# Editing a minibinder against a Paracoccus DUF3578 domain-containing protein

Target sequence: MVHRRAVPSRAEIQALRAGAAVRGLRARRDGGRAAGLTDAPILSPLAAALSLTARRYAFERQRPVTGSAFASFFRRDVAALARALTDRRPERLLVRASTGAPGWASIPWLACFAPHVTRSMRHGLYVVIFIDPVGERIVLSLQHGAADALTRHGATEGRRILRQTAAATRAALAGCGHGFSDAPIVLNSTAALPLGYEAGCALSRVWQADAPDLAGLEDALSRMLDLYRDLVGGG

Starting binder, 72 residues: MDNLIVDILEALFSGSKKVQEKKRKIVKELKKEVKSKKIKKKFKERLEIVKSIAKDNGLSTDFVKDLLKIVK

Predicted complex (target, then binder):
């Protein structure tokens, strides 16, 4: 049984994170928009808002979350941008976004739930966009909810169960997940809940917040919502 | 539609020649919604974020500046 090579080490993950942070700093200079970015296709409003969120979250969370216009924008307006997309679909989806409570979460999220499956991040299967503020990345995931598994079984056993559940979901989708990765995701947080999310990811797509291929985010979201509907029914 | 920020962002990213009618509707709705100093302050803060998004994407900020005058 060969088991490795598919999971990068923590050291490799940290090296990628450090490189992305350095590139993010260079890209943040005012008027220093990369020449490639000025020549790239215009992002959708949702992709543009997610890009701003990923690039500014680490700075904005240095202020209290209470009264933060940035937190409100993510929870209300970015969620509404996503709802404008999901409202065109025939199946019912609930869309919610969070920067955490009572303080800032290390990993903010925007999630689409089929209500007959779950209405909560805590359990079940859903489609989510995680923001990795350390890496300045946008992570689309077909996701098993982690919190209830971690609470019931503890961190080690909960993550093992989440990996097993995600693998079963991938097996059910064999041959249908083109354009998505089955590799582990990295959220660049050592907190228990983000580590659980990493374990519970069945399929993913990851973008750097400043990359031109972020223009494909809405198409990727639509395709992942199609897979989700095929798995769980339209309700 | 029930989110004016979504409408503003869609107008900023639009290449449609119907965008001027959409902008006029946005101005009308903004004036109806911002009736108090507290509501104006909340819209101003969200519009500053919208302006940052427009700038990051090489879009004109002129329309957002016009909206900021309404909520000042």
């Amino acid at each position: 049984m060969v088991h490795r090579r598919a999971v990068p080490s923590r050291a490799e993950i940290q090296a990628l994170r450090a490189g992305a942070a350095v590139r993010g700093l260079r890209a943040r200079r005012d008027g220093g928009r990369a020449a490639g970015l000025t020549d790239a296709p215009i992002l959708s409003p949702l992709a543009a808002a997610l890009s701003l969120t990923a690039r500014r979250y680490a700075f904005e969370r240095q202020r209290p979350v209470t009264g933060s216009a940035f937190a409100s924008f993510f929870r209300r307006d970015v969620a509404a941008l996503a709802r404008a997309l999901t409202d065109r679909r025939p199946e019912r989806l609930l869309v919610r976004a969070s920067t955490g409570a009572p303080g800032w979460a290390s990993i903010p999220w925007l999630a689409c739930f089929a209500p007959h499956v779950t209405r909560s991040m805590r359990h079940g299967l859903y489609v989510v966009i995680f923001i990795d503020p350390v890496g300045e990345r946008i992570v689309l995931s077909l996701q098993h909810g982690a919190a209830d598994a971690l609470t019931r079984h503890g961190a080690t056993e909960g993550r093992r169960i989440l990996r097993q559940t995600a693998a079963a979901t991938r097996a059910a989708l064999a041959g249908c997940g083109h354009g998505f990765s089955d590799a582990p995701i990295v959220l660049n947080s050592t907190a228990a809940l983000p580590l659980g999310y990493e374990a519970g990811c069945a399929l993913s797509r990851v973008w750097q917040a400043d990359a031109p291929d972020l223009a494909g985010l809405e198409d990727a979201l639509s395709r992942m919502l199609d897979l989700y509907r095929d798995l769980v029914g339209g309700g | 539609m029930d989110n004016l920020i979504v409408d503003i962002l869609e107008a900023l990213f639009s290449g449609s020649k119907k965008v001027q009618e959409k902008k006029r509707k946005i101005v009308k709705e903004l004036k109806k919604e911002v009736k108090s100093k507290k509501i104006k302050k909340k819209f101003k803060e969200r519009l500053e974020i919208v302006k940052s998004i427009a700038k990051d994407n090489g879009l004109s900020t002129d329309f957002v500046k016009d909206l900021l005058k309404i909520v000042k």

All structures were computed rather than measured, as was every verdict on whether an edit strengthened, weakened or preserved binding.

## Round 1: p.Ile5Arg and p.Phe13Asn

In the starting binder, the first incumbent, both edited residues sat in helix 1. Ile5 rested against target Asp77, and Phe13 against target Leu43, Ser44, Pro45 and Ala48. Should the binder carry both edits, the prediction ran, its affinity would fall sharply.

No reliable binding arrangement emerged, so new contacts could not be assigned. Replacing two hydrophobic side chains with polar ones plausibly removed surface that the binder needed to bury.

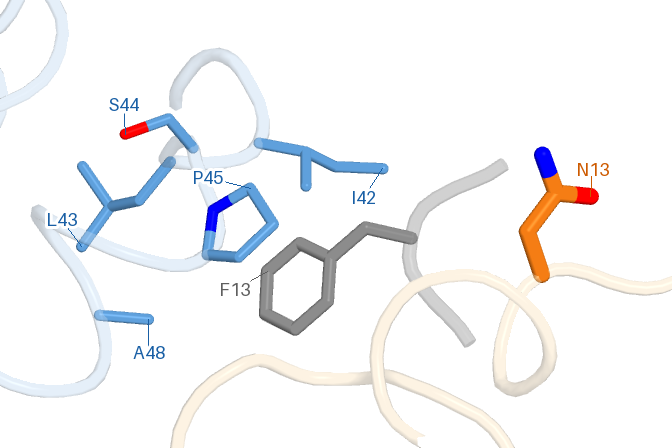
p.Phe13Asn overlaid on the earlier pose near target Leu43, Pro45 and Ala48, with the old side chain gray, the new one orange and target residues blue. Each close-up shows one of several predicted models, with close polar atoms joined by dashes; some don't hold up in repeat predictions, and the text doesn't count them.

## Round 2: p.Leu9Ile and p.Ile49Val

Binder Leu9, in helix 1, touched target Leu81, while Ile49, in helix 3, touched target Ala69 and Phe73. The pair was predicted to impair binding severely.

The binder shifted. Ile9 met target Pro45 and Phe73, Val49 kept only Phe73, and binder Phe13 lost target Leu43. Both edits preserved hydrophobicity, which suggested that branching and length also mattered here.

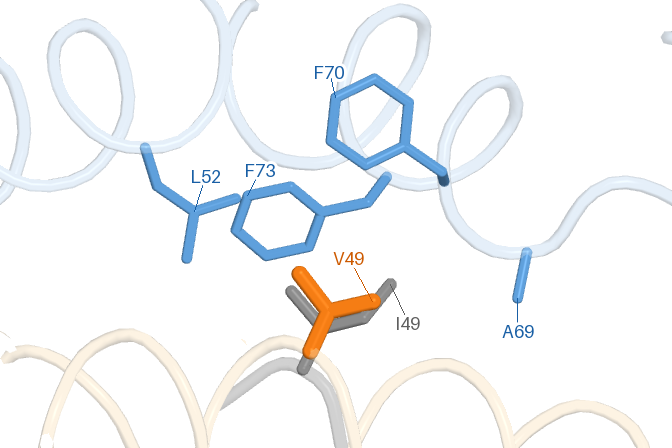
p.Ile49Val with target Leu52, Ala69, Phe70 and Phe73.

## Round 3: p.Ile5Thr and p.Glu10Asp

Within binder helix 1, Ile5 contacted target Asp77, and Glu10 only grazed target Pro45 and Ala84. For this variant, modelled binding deteriorated greatly.

The binder adopted another pose, with Thr5 against target Ala48, and Asp10 against target Leu52 and salt-bridged to target Arg56. The new ion pair apparently could not compensate for leaving the original arrangement.

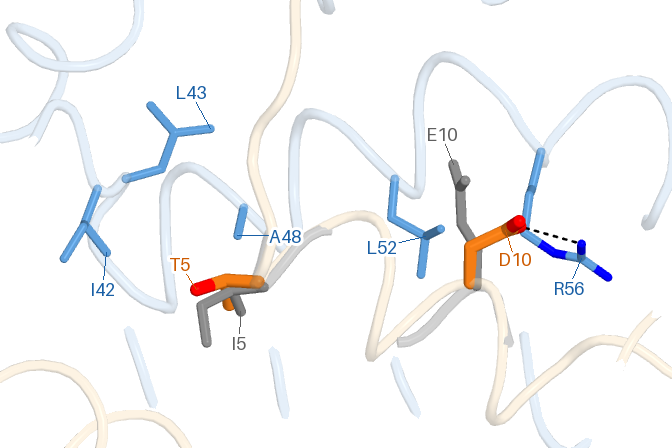
p.Ile5Thr and p.Glu10Asp with target Ala48, Leu52 and Arg56, the old binder superimposed on the new pose.

## Round 4: p.Asn3Trp and p.Ile53Val

Binder Asn3, in the opening loop, hydrogen-bonded to target Asp77 and touched Ala80. Binder Ile53, in helix 3, lay among target Ala48, Ala49, Leu52 and Phe73. The computed effect on binding was strongly unfavorable.

In a displaced pose, Trp3 found no lasting partner, and Val53 merely brushed target Ile161 and Thr165. Valine may have underfilled the hydrophobic patch, although the lost hydrogen bond could also have contributed.

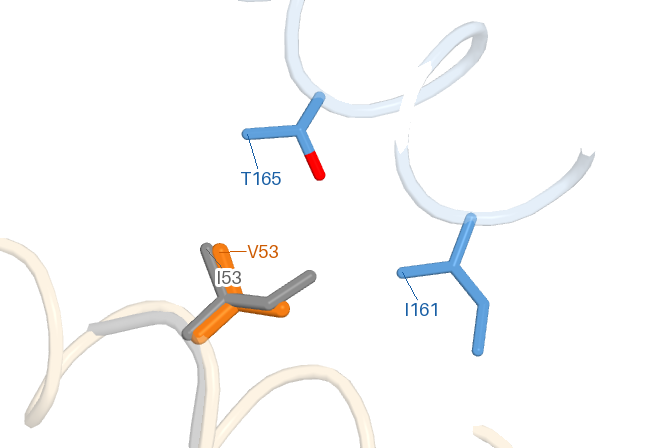
p.Ile53Val with target Ile161 and Thr165, the old binder superimposed on the new pose.

## Round 5: p.Leu9Phe and p.Arg46Gln

Binder Leu9 touched target Leu81. Binder Arg46, in helix 3, formed a salt bridge with target Asp77, close to the like charge of target Arg76. The variant was expected to bind far more weakly than the incumbent.

The binder docked differently. Phe9 occupied target Ala48, Ala49, Leu52 and Phe73, previously the patch of binder Ile53. Gln46 touched target Pro45 and hydrogen-bonded to the backbone of target Leu43. Extra bulk, the missing charge or both may have undermined the original fit.

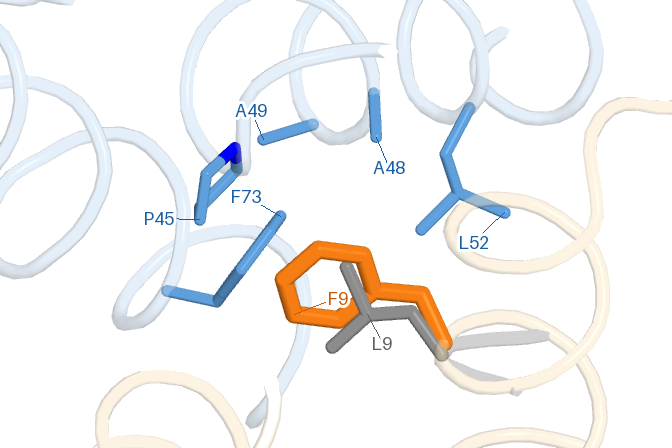
p.Leu9Phe with target Ala48, Leu52 and Phe73, the old binder superimposed on the new pose.

## Round 6: p.Gly15Lys and p.Lys55Glu

Neither binder Gly15, in a loop, nor Lys55, in helix 3, had a consistent partner on the target. In the prediction, the variant performed better than the incumbent, and both edits were carried forward.

Lys15 only skimmed target Ile42, and Glu55 stayed out of contact. The contacts did not explain the gain.

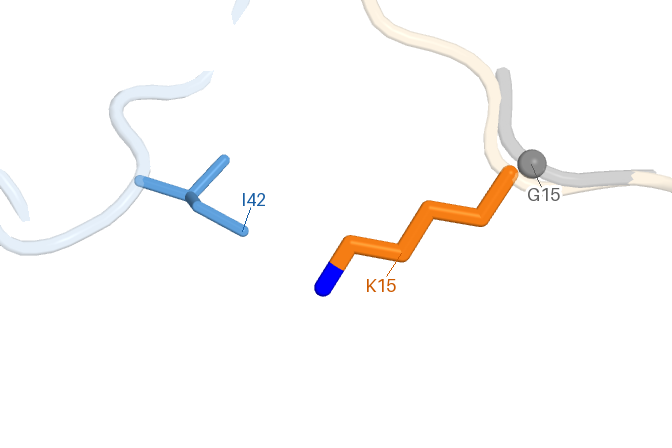
p.Gly15Lys with target Ile42.

## Round 7: p.Val6Arg and p.Lys42Glu

Binder Val6, in helix 1, lay against target Ala80 and Leu81, whereas Lys42, in helix 3, made no sustained contact. With these edits, predicted affinity rose, and the variant became the incumbent.

Arg6 retained both partners, as arginine's aliphatic stem allows. Glu42 touched target Ala69 and Ser72, hydrogen-bonded to Ser72 and formed a salt bridge with target Arg76. Binder Ile5 and Leu9 gained target Phe73, and binder Arg46 took up target Ala69 as Ile49 released it. Binder Asn3 lost its contacts. Placing an acid beside target Arg76 seemed the likeliest benefit, but neither edit was tested alone.

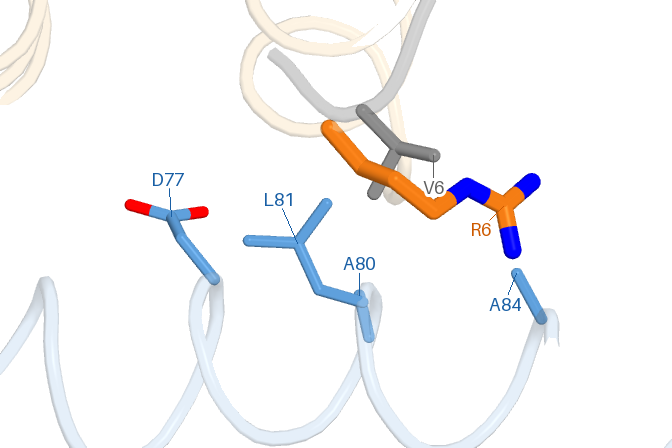
p.Val6Arg with target Asp77, Ala80, Leu81 and Ala84.

## Round 8: p.Ile5Phe and p.Phe13Ile

Binder Ile5 now touched target Phe73 and Asp77, while Phe13 still covered target Leu43, Ser44, Pro45 and Ala48. These edits were modelled as badly impairing binding.

Phe5 kept only target Asp77, Ile13 kept only target Pro45, and binder Arg46 lost contact with target Phe73. Isoleucine probably lacked the breadth to span the target's loop and adjoining helix, and a ring at position 5 did not make up the difference.

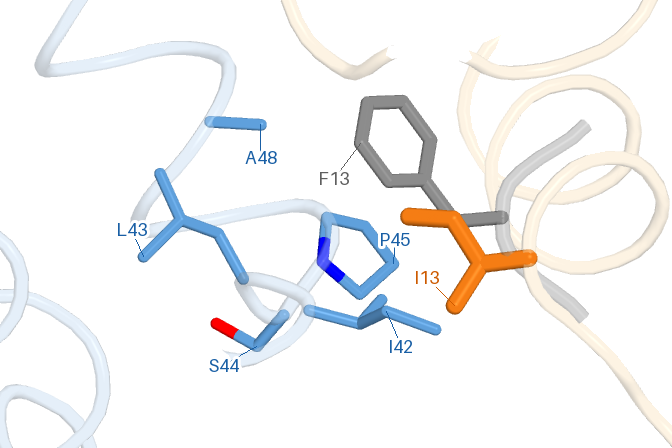
p.Phe13Ile with target Leu43, Ser44, Pro45 and Ala48.

## Round 9: p.Ile5Ala and p.Phe13Met

The same binder residues were edited, Ile5 beside target Phe73 and Asp77, and Phe13 over target Leu43 to Pro45 and Ala48. For this variant, computed binding deteriorated steeply.

Ala5 reached only target Asp77, and Met13 only target Pro45. Binder Leu9 traded target Phe73 for Pro45, among other rearrangements. Alanine was presumably too short, and flexible methionine a poor substitute for a flat ring.

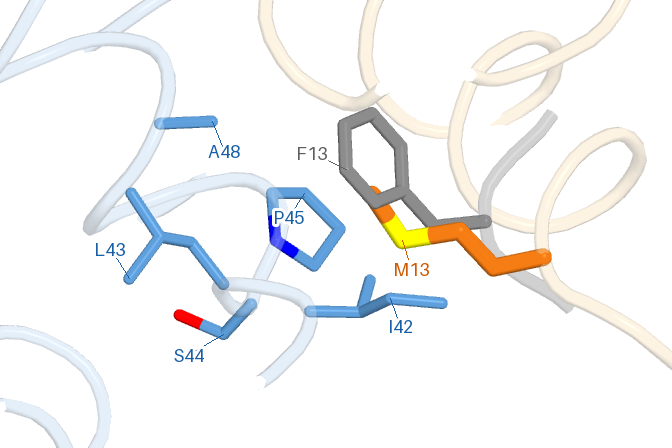
p.Phe13Met with target Leu43, Ser44, Pro45 and Ala48.

## Round 10: p.Glu45Tyr and p.Ile53Tyr

In binder helix 3, Glu45 leaned on target Ala69, and Ile53 on target Ala49, Leu52 and Phe73. The predicted effect was heavily unfavorable.

The complex could not be modelled with confidence. Tyrosine may have been too bulky and polar for the patch around position 53, though the second tyrosine could have shared the blame.

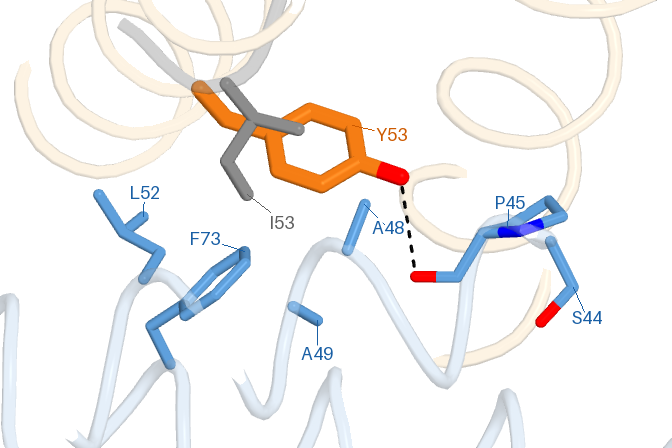
p.Ile53Tyr with target Ala48, Ala49, Leu52 and Phe73.

## Round 11: p.Lys15Glu and p.Glu45Gln

Binder Lys15 lightly brushed target Ile42, and binder Glu45 touched target Ala69. The variant was expected to bind about as tightly as the incumbent, which was retained.

The pose moved, yet Glu15 and Gln45 kept the same partners. Neither original residue had formed a salt bridge with the target, which may explain why their charges seemed dispensable.

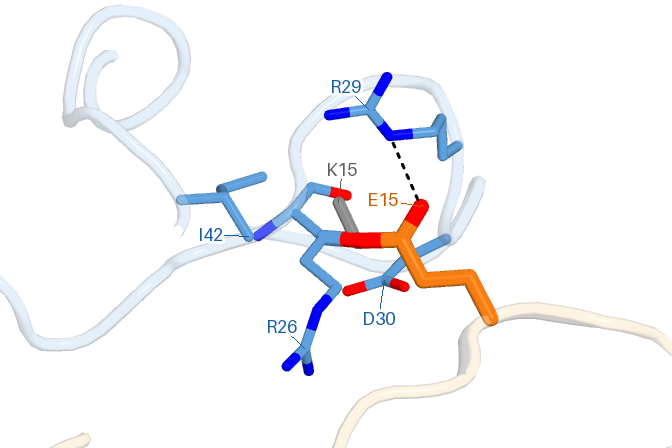
p.Lys15Glu with target Arg26, Arg29, Asp30 and Ile42, the old binder superimposed on the new pose.

## Round 12: p.Leu9Asp and p.Ile53Met

Binder Leu9 contacted target Phe73 and Leu81, and binder Ile53 contacted target Ala49, Leu52 and Phe73. The modelled variant performed far worse than the incumbent.

No trustworthy pose was found. Burying aspartate among hydrophobic residues would be costly, and methionine may not have reproduced isoleucine's compact shape. Their contributions could not be separated.

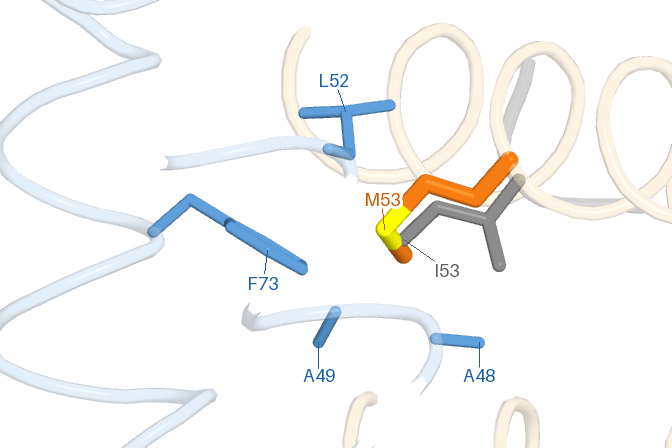
p.Ile53Met overlaid on the earlier pose with target Ala48, Ala49, Leu52 and Phe73.

## Round 13: p.Arg6Pro and p.Glu55Lys

Binder Arg6 lay against target Ala80 and Leu81, while binder Glu55 had no regular partner. With both edits, predicted affinity held roughly steady, and the incumbent stayed.

Pro6 kept both contacts and added target Asp77, while Lys55 remained unengaged. Binder Glu10 gained target Leu81, and binder Ser52 lost its hydrogen bond to target Arg56. Position 6 seemed to need nonpolar contact more than charge, and proline is often tolerated near the start of a helix.

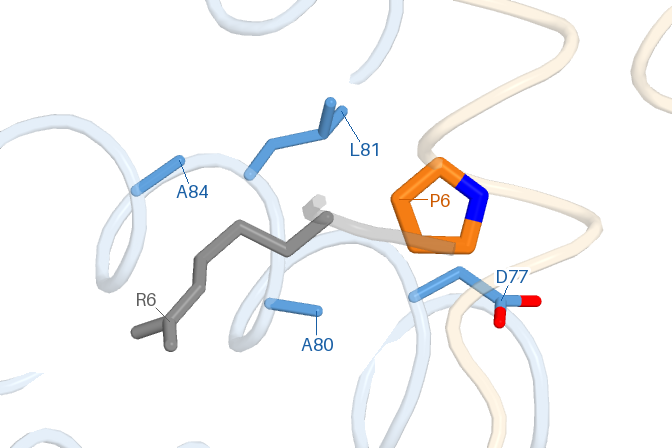
p.Arg6Pro with target Asp77, Ala80, Leu81 and Ala84.

## Round 14: p.Phe13Tyr and p.Asp56Asn

Binder Phe13 covered target Leu43 to Pro45 and Ala48, and binder Asp56, in helix 3, formed a salt bridge with target Arg55. The pair was predicted to impair binding.

Tyr13 gained target Ile42 and a hydrogen bond to the target's Leu43 backbone, but lost Ala48. Asn56 only grazed target Leu52. Binder Leu9 lost target Phe73, and binder Ser52 its bond to target Arg56. The broken salt bridge and altered packing probably outweighed the gains.

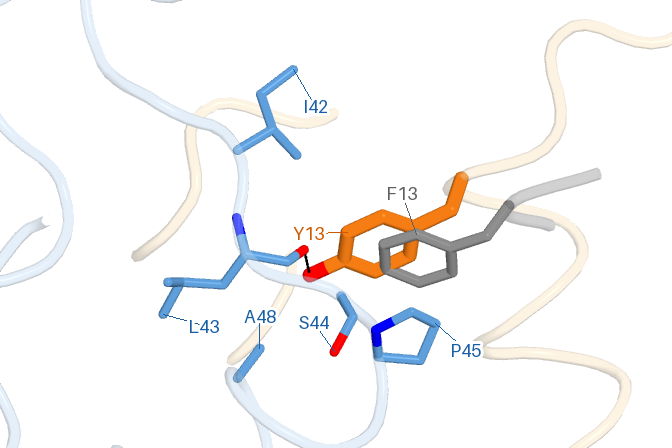
p.Phe13Tyr with target Ile42, Leu43, Pro45 and Ala48.

## Round 15: p.Phe13Trp and p.Val50Tyr

Binder Phe13 again started over target Leu43 to Pro45 and Ala48, while Val50, in helix 3, made marginal contact with target Phe73. For this variant, predicted binding deteriorated.

Trp13 kept those partners, added target Ile42 and hydrogen-bonded to the target's Leu43 backbone. Tyr50 touched target Phe73 and hydrogen-bonded to Asp77, and binder Asp2 paired with target Arg83. However, binder Ile5 and Leu9 lost target Phe73, and binder Arg6 lost target Leu81. The larger rings may have pushed helix 1 away from its hydrophobic partners.

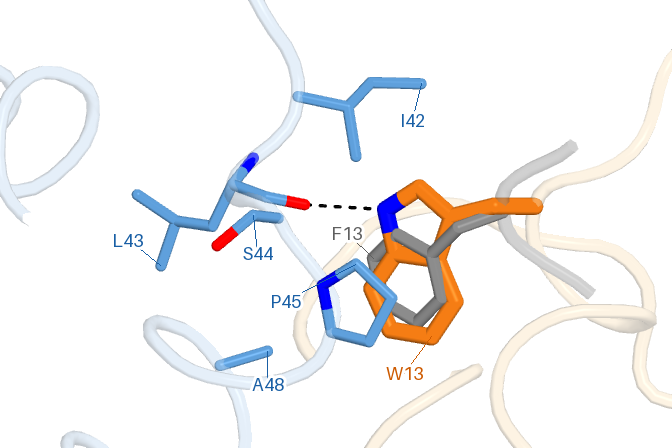
p.Phe13Trp with target Ile42, Leu43, Pro45 and Ala48.

## Round 16: p.Arg46Asp and p.Gly58Val

Binder Arg46 lay along target Ala69 and Phe73 and paired with target Asp77, near Arg76. Binder Gly58, in a loop, skimmed target Leu37. The computed effect was severely unfavorable.

Asp46 formed a salt bridge with target Arg76 but faced the like charge of Asp77, and Val58 had no stable contact. Binder Glu42 lost its hold on target Ala69 and Ser72. Aspartate apparently could not replace arginine's reach and charge, and valine may also have strained the loop.

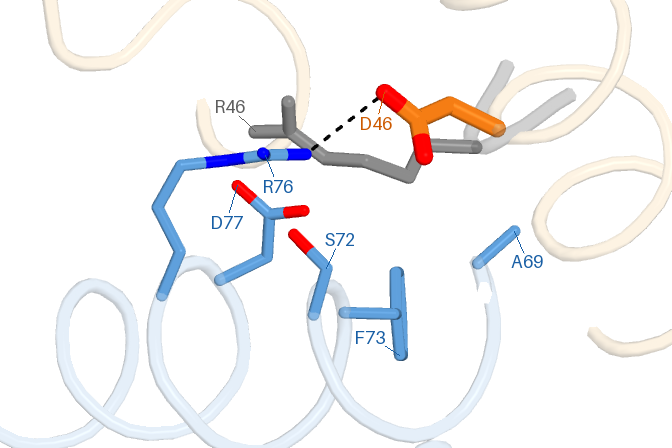
p.Arg46Asp with target Ala69, Ser72, Phe73, Arg76 and Asp77.

## Round 17: p.Lys15Met and p.Arg46Asn

Binder Lys15 brushed target Ile42, while binder Arg46 touched target Ala69 and Phe73 and paired with Asp77. The variant was expected to bind much more weakly than the incumbent.

The binder shifted, Met15 made no lasting contact, and Asn46 scarcely reached arginine's former partners. Binder Glu42 again lost target Ala69 and Ser72. Since position 15 had tolerated glutamate, losing Arg46 was the likelier cause.

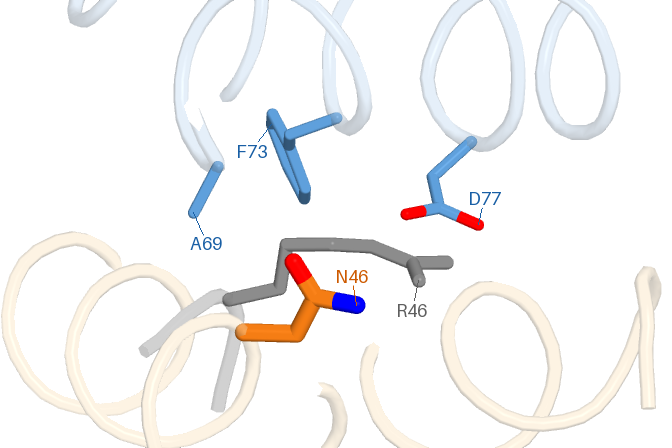
p.Arg46Asn with target Ala69, Phe73 and Asp77, the old binder superimposed on the new pose.

## The final incumbent

The best design came from round 7 and carried p.Val6Arg, p.Gly15Lys, p.Lys42Glu and p.Lys55Glu. It was predicted to bind better than the starting binder, with a confidently modelled interface.

Final sequence: MDNLIRDILEALFSKSKKVQEKKRKIVKELKKEVKSKKIKKEFKERLEIVKSIAEDNGLSTDFVKDLLKIVK

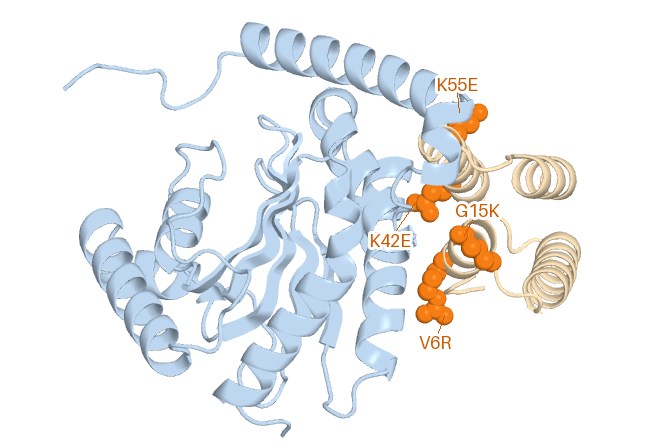
The final complex, with the target pale blue, the binder pale orange and side chains differing from the start as orange spheres.

## What this target wanted from a binder

The predictions favored medium-sized aliphatic residues around target Phe73: binder Ile5, Leu9, Ile49 and Ile53. They also favored binder Phe13 over target Leu43, Ser44, Pro45 and Ala48, where variants with larger aromatics lost less than those with nonaromatic residues.

Around this core, they favored complementary polar groups: binder Glu42 with target Ser72 and Arg76, Arg46 with target Asp77, Ser52 with target Arg56, and Asp56 with target Arg55. Binder positions 6, 15, 45 and 55 tolerated some variation.

The predictions argued against resizing the core residues, making them polar or replacing binder Arg46 with a shorter neutral or acidic side chain, even when new contacts formed. Because every round combined two edits, these preferences for individual positions remained inferences.